Our target is 2-C-methyl-D-erythritol 4-phosphate cytidylyltransferase from Tissierellia, an enzyme of isoprenoid precursor biosynthesis. The site is largely helical, bordered by a strand and loops, and the binder is an 80-residue minibinder.

Target sequence: MTNKISVIITAAGSSSRMKSNINKLFLKVDENDTVIEKTLKAFIGFDNIVEIILVTKKEFFDKFLKIKKSLPLNIKLVEGGNSREVSTFNGLLAVCEQSQYVLCHDGARPLVSKDNILKVINELSNFDAVITAVKAKDTMKLVTEKNEVIKTLDRRFLYNVQTPQAFKKELILKAYKKYFENSFFVTDDSSVVEDFTKVIKVVEGDYSNIKVTTQEDIVYIREILKRGAI

Starting binder: MTYKELVLEALRKRGMSEEDLEFLKNEENMEKVFAQGGIEFTFLNMFPDLGLEEGDPEYQKAKKEMAEFAKKAKEKKKKQ

The two are predicted to dock like this:
């Protein structure tokens, strides 16, 4: 069997407010689920997903072990590091032999749809790197460090990046090894691989697939889920 | 076996290529990996693939060696 996939879910934070952001993952978004439980449940039912590698901080392992026991998913806990990039790399090293592909997803994106996940997986048949993104809604300006406008960018070709993002395992591992040699700036997993592949395919995501960073984001998610429950 | 040899063998069993293993055989790269945190837990969880469990003396020896290496790697990073 080809096309086996390991999912890497990051729940480790990326800054001095890391603990506060992880705690938001345990807030309820409906009667049954917290943010992280909703995120994890989106990955139930995919035969070619062989494991979920959940990268988090050691002090939260007990909470995640309880969630693991309650879900029909092969979840493996991995300790994250000092940055999102280190946490992803630690997860990559834990990927099992069977997997040819890795799918990276933010633990704080509970509204990812199964259709979105399936579309990303399906594009791996033709591409070594696939990302989820949505078209920019607002006019975007390129500005100087002094906040002076240089020009208006052509919005038709500008996208806001989301997760899931999926990659051939060999590709993303090679790219992250280079990161450790050079320590360059990284905003998402696809930016790490840009120099190692000719094409990064975009799958259209949903504007509702937000990353939870504030309490207001949880209110929004509760409203979206309430409408779907009807 | 040393902790490094155990780690490399466990990663080989997980399908890591010889090119990727060469990256970790380099002492400076291994130092960078350990200095950034979190990797010891990942490596220790691979040892059952080698037939080593937490109660085995070789497991405990490797765990101690990794902890000492990680501590030195973090201290060295601060000085740079």
């Amino acid at each position: 069997m080809t096309n086996k996939i390991s999912v890497i879910i990051t729940a480790a934070g990326s800054s001095s407010r890391m603990k506060s952001n992880i705690n938001k993952l345990f807030l309820k978004v409906d009667e049954n689920d917290t943010v992280i439980e909703k995120t994890l449940k989106a990955f139930i039912g995919f035969d070619n997903i062989v494991e979920i590698i959940l990268v988090t901080k050691k002090e939260f392992f007990d909470k995640f072990l309880k969630i693991k026991k309650s879900l029909p998913l092969n979840i493996k806990l991995v300790e994250g590091g000092n940055s999102r990039e280190v946490s992803t790399f630690n997860g990559l090293l834990a990927v099992c032999e069977q997997s040819q592909y890795v799918l990276c997803h933010d633990g704080a994106r509970p509204l990812v749809s199964k259709d979105n996940i399936l579309k990303v997986i399906n594009e791996l048949s033709n591409f070594d790197a696939v990302i989820t993104a949505v078209k920019a809604k607002d006019t975007m300006k390129l500005v100087t460090e002094k906040n002076e406008v240089i020009k208006t960018l052509d919005r038709r070709f500008l996208y806001n990046v989301q997760t899931p993002q999926a990659f051939k395992k060999e590709l993303i591992l090679k790219a992250y090894k280079k990161y450790f040699e050079n320590s360059f700036f990284v905003t998402d997993d696809s930016s790490v691989v840009e120099d190692f592949t000719k094409v990064i395919k975009v799958v259209e995501g949903d504007y509702s697939n937000i990353k939870v960073t504030t309490q207001e984001d949880i209110v929004y998610i509760r409203e979206i889920l309430k409408r779907g429950a009807i | 076996m040393t902790y490094k040899e155990l780690v490399l063998e466990a990663l080989r069993k997980r399908g890591m290529s010889e090119e990727d293993l060469e990256f970790l055989k380099n002492e400076e790269n291994m130092e960078k990996v350990f200095a950034q945190g979190g990797i010891e837990f990942t490596f220790l969880n691979m040892f059952p693939d080698l037939g080593l469990e937490e109660g085995d003396p070789e497991y405990q020896k490797a765990k101690k060696e990794m902890a000492e290496f990680a501590k030195k790697a973090k201290e060295k990073k601060k000085k740079q």

The target offers hydrophobic surface at Val86, Phe89, Leu93 and Phe180, with Asn82, Asn90 and Lys177 as polar partners. The binder meets it mainly through helices 2, 3 and 4. All structures here are computed, and every verdict on binding comes from a prediction about the interface, not a measurement. We compare each variant with the best design so far, called the parent.

## Variant 1: M16K

M16K is predicted to be tolerated, ranking about level with the parent, which we keep. Met16, in a binder loop, only grazes target Leu93 and Leu173. Lysine rests against both and hydrogen bonds to the target backbone at Leu93 and Val95. Elsewhere, binder Phe41 gains contact with target Lys58, while binder Thr42 leaves target Ala94. The new contacts bring no clear net benefit.

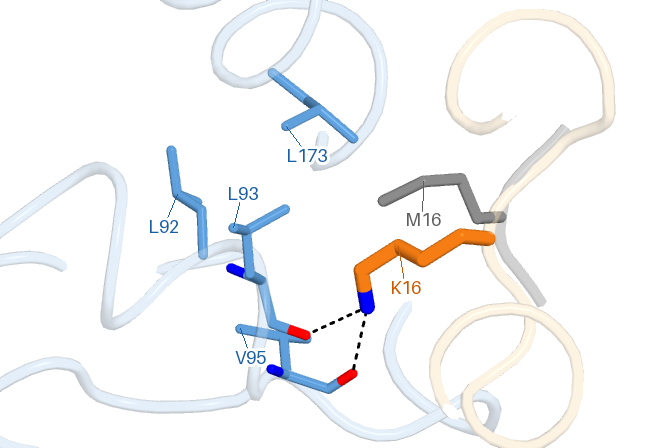
M16K, with the old side chain in gray, the new one in orange, and target Leu92, Leu93, Val95 and Leu173 in blue. In every panel, a dashed line is a polar contact in that particular model; the text counts only contacts that most of the models share.

## Variant 2: D20S

D20S is predicted to be severely damaging and is dropped. Asp20, on binder helix 2, lies against target Leu173 and forms a salt bridge with Lys177. Serine is smaller and uncharged, so it may offer this patch too little, but the variant cannot be placed reliably enough to tell which loss matters.

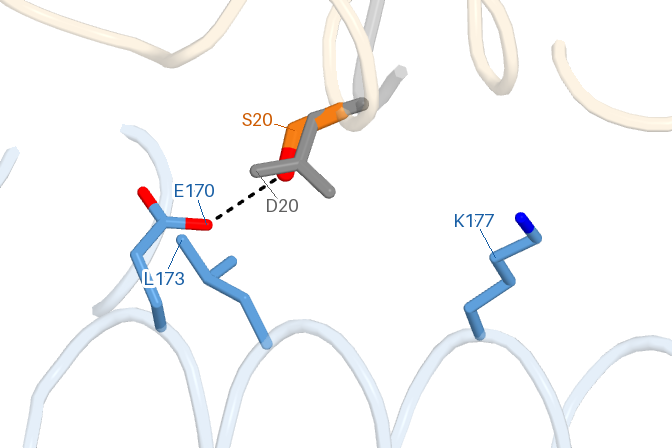
D20S beside target Glu170, Leu173 and Lys177.

## Variant 3: T42Y

With T42Y, the design ranks far lower, so the parent stays. Thr42, on binder helix 4, sits against target Ala94. No dependable binding arrangement emerges with tyrosine. Plausibly, its large ring fits poorly where the two helices approach each other.

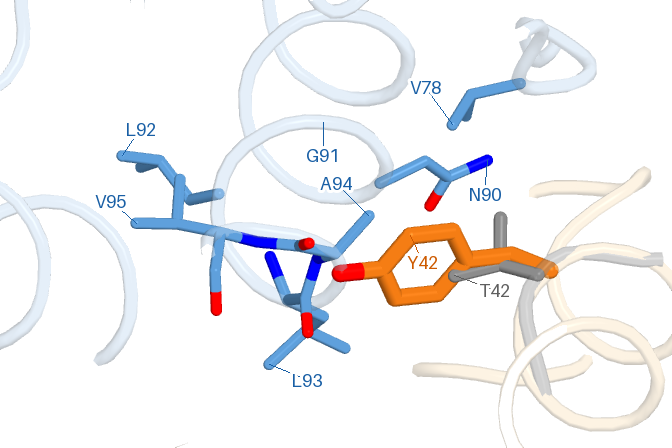
T42Y laid onto the parent's pose, near target Asn90, Leu93 and Ala94.

## Variant 4: R14K and D20G

Together, R14K and D20G are expected to hurt badly, and neither is kept. In the parent, Arg14 on binder helix 1 hydrogen bonds to the backbone of target Ala94. Lysine has less reach, while glycine removes the side chain that meets target Lys177 and tends to loosen helices. Either could contribute, and the modelled complex is too uncertain to say more.

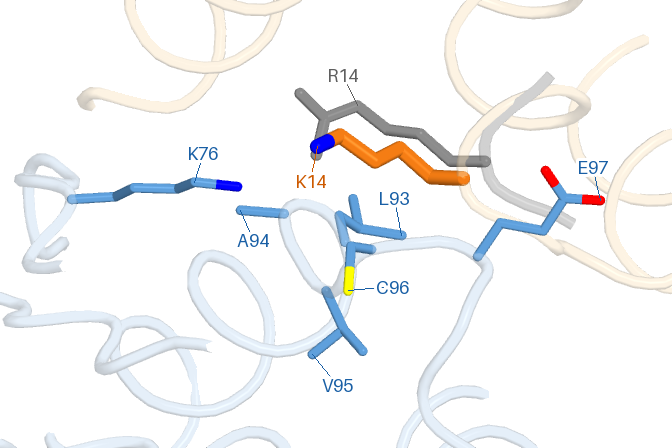
R14K laid onto the parent's pose, near target Ala94, Val95 and Glu97.

## Variant 5: F43Y

F43Y is predicted to impair binding sharply and is set aside. Phe43, on binder helix 4, contacts target Leu93. Tyrosine adds a hydroxyl, which may be costly to bury in hydrophobic surroundings. That remains an inference, since the variant has no trustworthy placement.

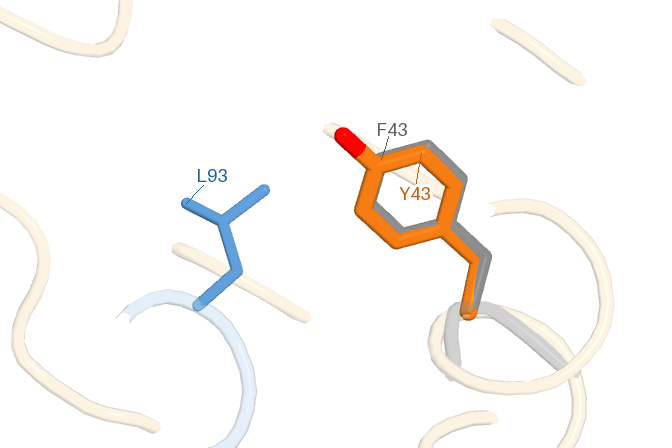
F43Y laid onto the parent's pose, beside target Leu93.

## Variant 6: E19D and F41Y

The pair E19D and F41Y is predicted to be advantageous and gives us a new parent. On binder helix 2, Glu19 hardly engages target Lys177, whereas Asp19 forms a salt bridge with it. On helix 4, Tyr41 lies against target Phe61 and Glu79, as phenylalanine does. The better-placed charge is a tempting explanation, but neither mutation is tested alone.

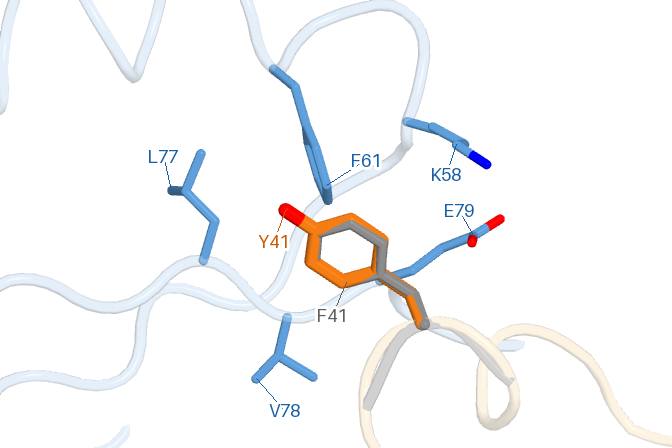
F41Y with target Lys58, Phe61, Val78 and Glu79.

## Variant 7: I39V, N45D and K77R

Combining I39V, N45D and K77R ranks far below the parent, and we discard all three. In the parent, Ile39 on helix 4 nestles against target Asn90 and Leu93. Binder Asn45 and Lys77, on helices 4 and 5, merely brush target Leu77 and Asn82, respectively. Trimming the isoleucine might cost packing, and aspartate adds a charge, but without a credible model of the complex the cause stays open.

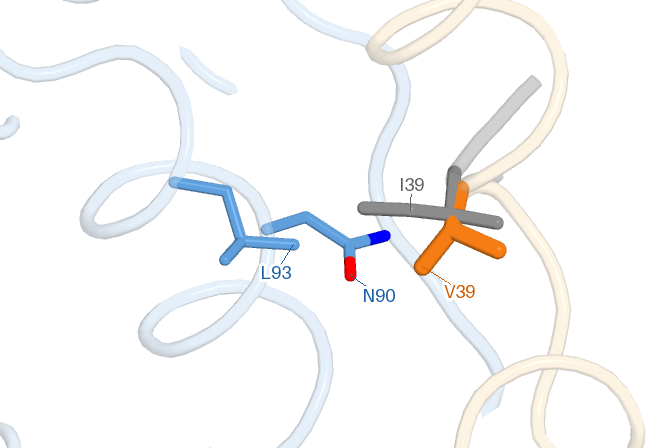
I39V beside target Asn90 and Leu93.

## Variant 8: D20T, T42V and N45Q

With D20T, T42V and N45Q, the binder is predicted to bind more tightly, and all three carry forward. Thr20 replaces the salt bridge to target Lys177 with a hydrogen bond, giving up the packing there and on Leu173. Position 20 therefore need not be charged in this background, perhaps because binder Asp19 now pairs with that lysine.

Val42, similar to threonine in shape but nonpolar, shifts the packing from target Leu93 and Ala94 to Asn90 and Leu93. The longer Gln45 reaches the backbone of target Leu77 with a hydrogen bond. Meanwhile, binder Val33 picks up target Phe180, and binder Ile39 loses target Leu93. The credit belongs to the set.

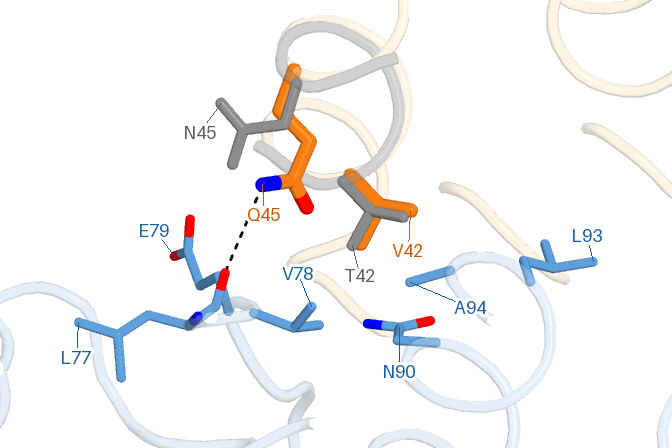
T42V and N45Q with target Leu77, Asn90, Leu93 and Ala94.

## Variant 9: V33M and Q36N

V33M and Q36N, both on binder helix 3, are jointly expected to help, and this becomes the parent. Met33 keeps valine's contact with target Phe89 but not Phe180. Asn36 also lets go of Phe180, while preserving the hydrogen bonds to target Asn82 and the packing against Asn82 and Val86.

Elsewhere, binder Phe23 gains target Phe89, but binder Ile39, Tyr41 and Phe43 lose target Asn90, Lys58 and Leu93, respectively. These contacts do not readily explain the improvement.

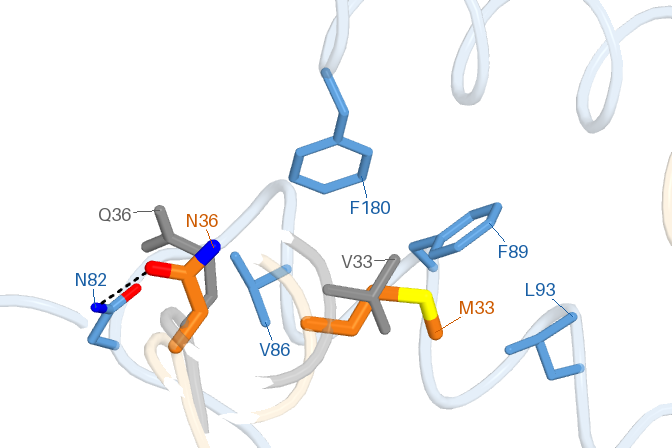
Q36N and V33M with target Asn82, Val86, Phe89 and Phe180.

## Variant 10: K32R and N36Q

The design carrying K32R and N36Q is predicted to bind more weakly and is not retained. Lys32, on binder helix 3, hydrogen bonds to the backbone of target Phe180, a residue that arginine only skims. Gln36 keeps the backbone hydrogen bond with target Asn82 and the contact with Val86, but loses the other interactions with Asn82. Either mutation could be responsible.

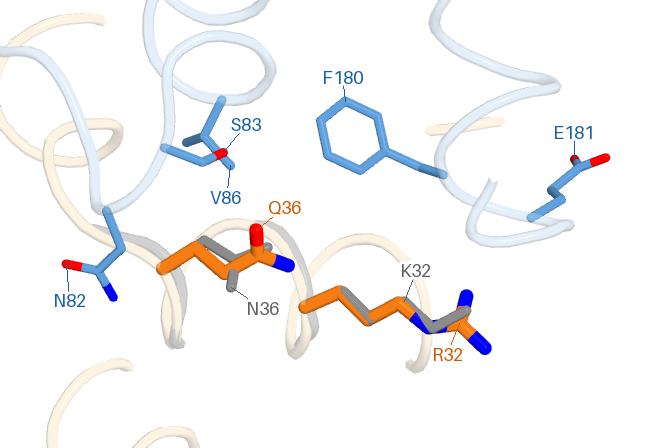
N36Q and K32R with target Asn82, Val86, Phe180 and Glu181.

## Variant 11: N36Q

N36Q alone ranks lower, so Asn36 stays. Here glutamine makes the same kinds of contact with target Asn82 and Val86 as asparagine, leaving the drop unexplained by contacts. Perhaps the longer, more flexible side chain costs more to hold in place. This comparison does isolate a preference for asparagine in this parent.

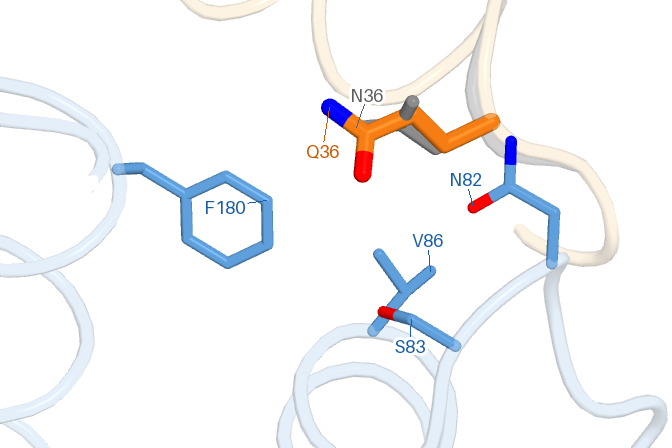
N36Q beside target Asn82, Ser83, Val86 and Phe180.

## Variant 12: M16K, E28K and N36Q

M16K, E28K and N36Q together are predicted to impair binding, and the parent stands. Lys16 retains methionine's contact with target Leu93 and adds hydrogen bonds to the backbone of Leu92 and Val95. Position 28, on binder helix 3, has no lasting target contact with either side chain, and Gln36 keeps asparagine's partners. Since N36Q alone ranks lower, it could account for the decline, and its companions do not rescue it.

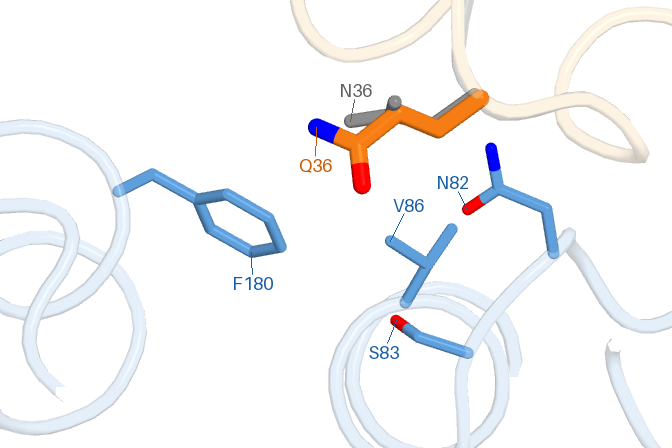
N36Q in this variant, with target Asn82, Ser83, Val86 and Phe180.

## Variant 13: V7I

V7I is predicted to be tolerated, with no clear gain, so we keep valine. Neither side chain at this position on binder helix 1 engages the target consistently. Binder Ile39 and Val42 pick up target Asn90 and Leu93, respectively, yet the ranking hardly moves.

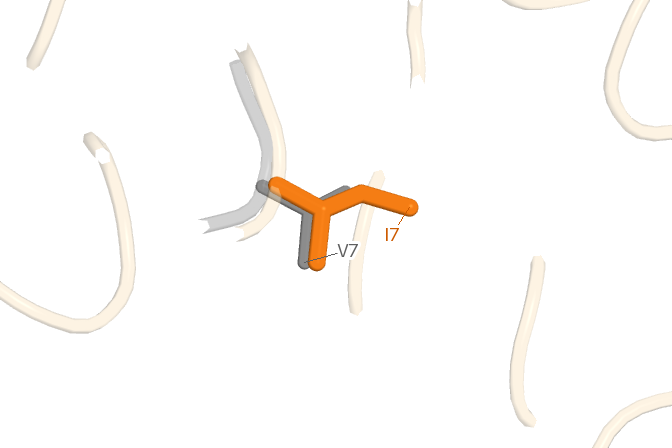
V7I, with no target residue close enough to be drawn.

## Variant 14: L24F

L24F is predicted to improve binding and joins the parent. Leu24, on binder helix 2, makes no persistent contact with the target, but phenylalanine reaches both Phe89 and Leu93. Binder Met33 also gains target Phe180, and binder Ile39 and Val42 settle against target Leu93. The benefit belongs to this single mutation, probably because the larger ring fills space over the hydrophobic patch and helps its neighbors pack.

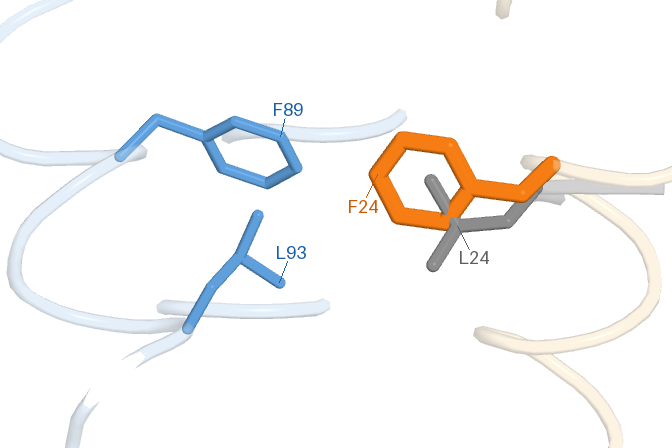
L24F with target Phe89 and Leu93.

## Variant 15: V42Y

V42Y is expected to hurt greatly, and valine stays. Binder Val42 fits against target Asn90 and Leu93. Tyrosine contacts Leu93 and Ala94 instead and hydrogen bonds to the Leu93 backbone. However, binder Asp19 loses its salt bridge to target Lys177, while binder Phe23 and Ile39 lose target Glu181 and Leu93, respectively. The ring may gain its local contacts by displacing the rest of the binder, which would also fit the T42Y result.

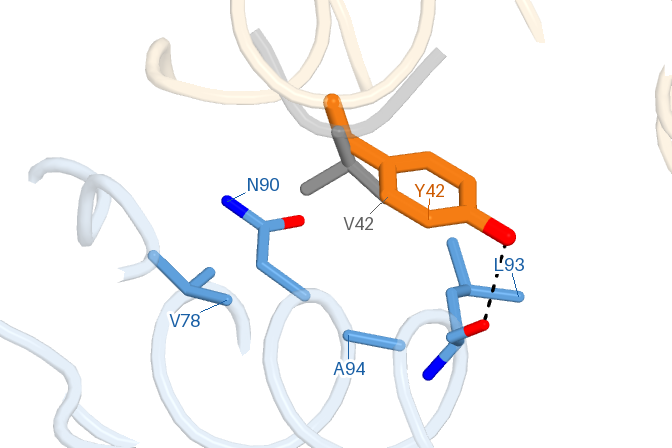
V42Y with target Val78, Asn90, Leu93 and Ala94.

## What this target wants

The best design overall is variant 14, which ranks far above the start and carries E19D, D20T, L24F, V33M, Q36N, F41Y, T42V and N45Q.

Final binder: MTYKELVLEALRKRGMSEDTLEFFKNEENMEKMFANGGIEYVFLQMFPDLGLEEGDPEYQKAKKEMAEFAKKAKEKKKKQ

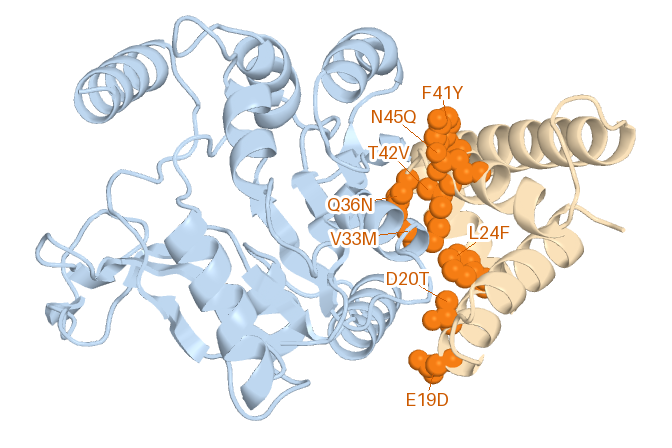
The final complex, with the target in pale blue, the binder in pale orange, and side chains that differ from the start as orange spheres.

The predictions favor a hydrophobic cover over target Phe89, Leu93 and Phe180, supplied by binder Met16, Phe23, Phe24, Met33, Ile39, Val42 and Met46. The aromatic ring at 24 has the clearest individual support. Another ring, binder Tyr41, lies against target Lys58, Phe61, Val78 and Glu79.

Around that core, they favor polar side chains of suitable reach, most clearly the short amide of binder Asn36 at target Asn82. Binder Asp19 and Thr20 meet target Lys177, and binder Gln45 meets the backbone of target Leu77, though these mutations are supported only in combinations. Binder Arg14 and Lys32 hydrogen bond to the target backbone at Ala94 and Phe180, while binder Asn29 and the Gly37 backbone engage target Glu181 and Asn90.

In the backgrounds tried, the predictions argue against tyrosine at binder position 42 or 43, glutamine at 36, and serine, or possibly glycine, at 20. They favor added bulk where there appears to be room, as at 24, and a compact side chain where the fit seems close, as at 42.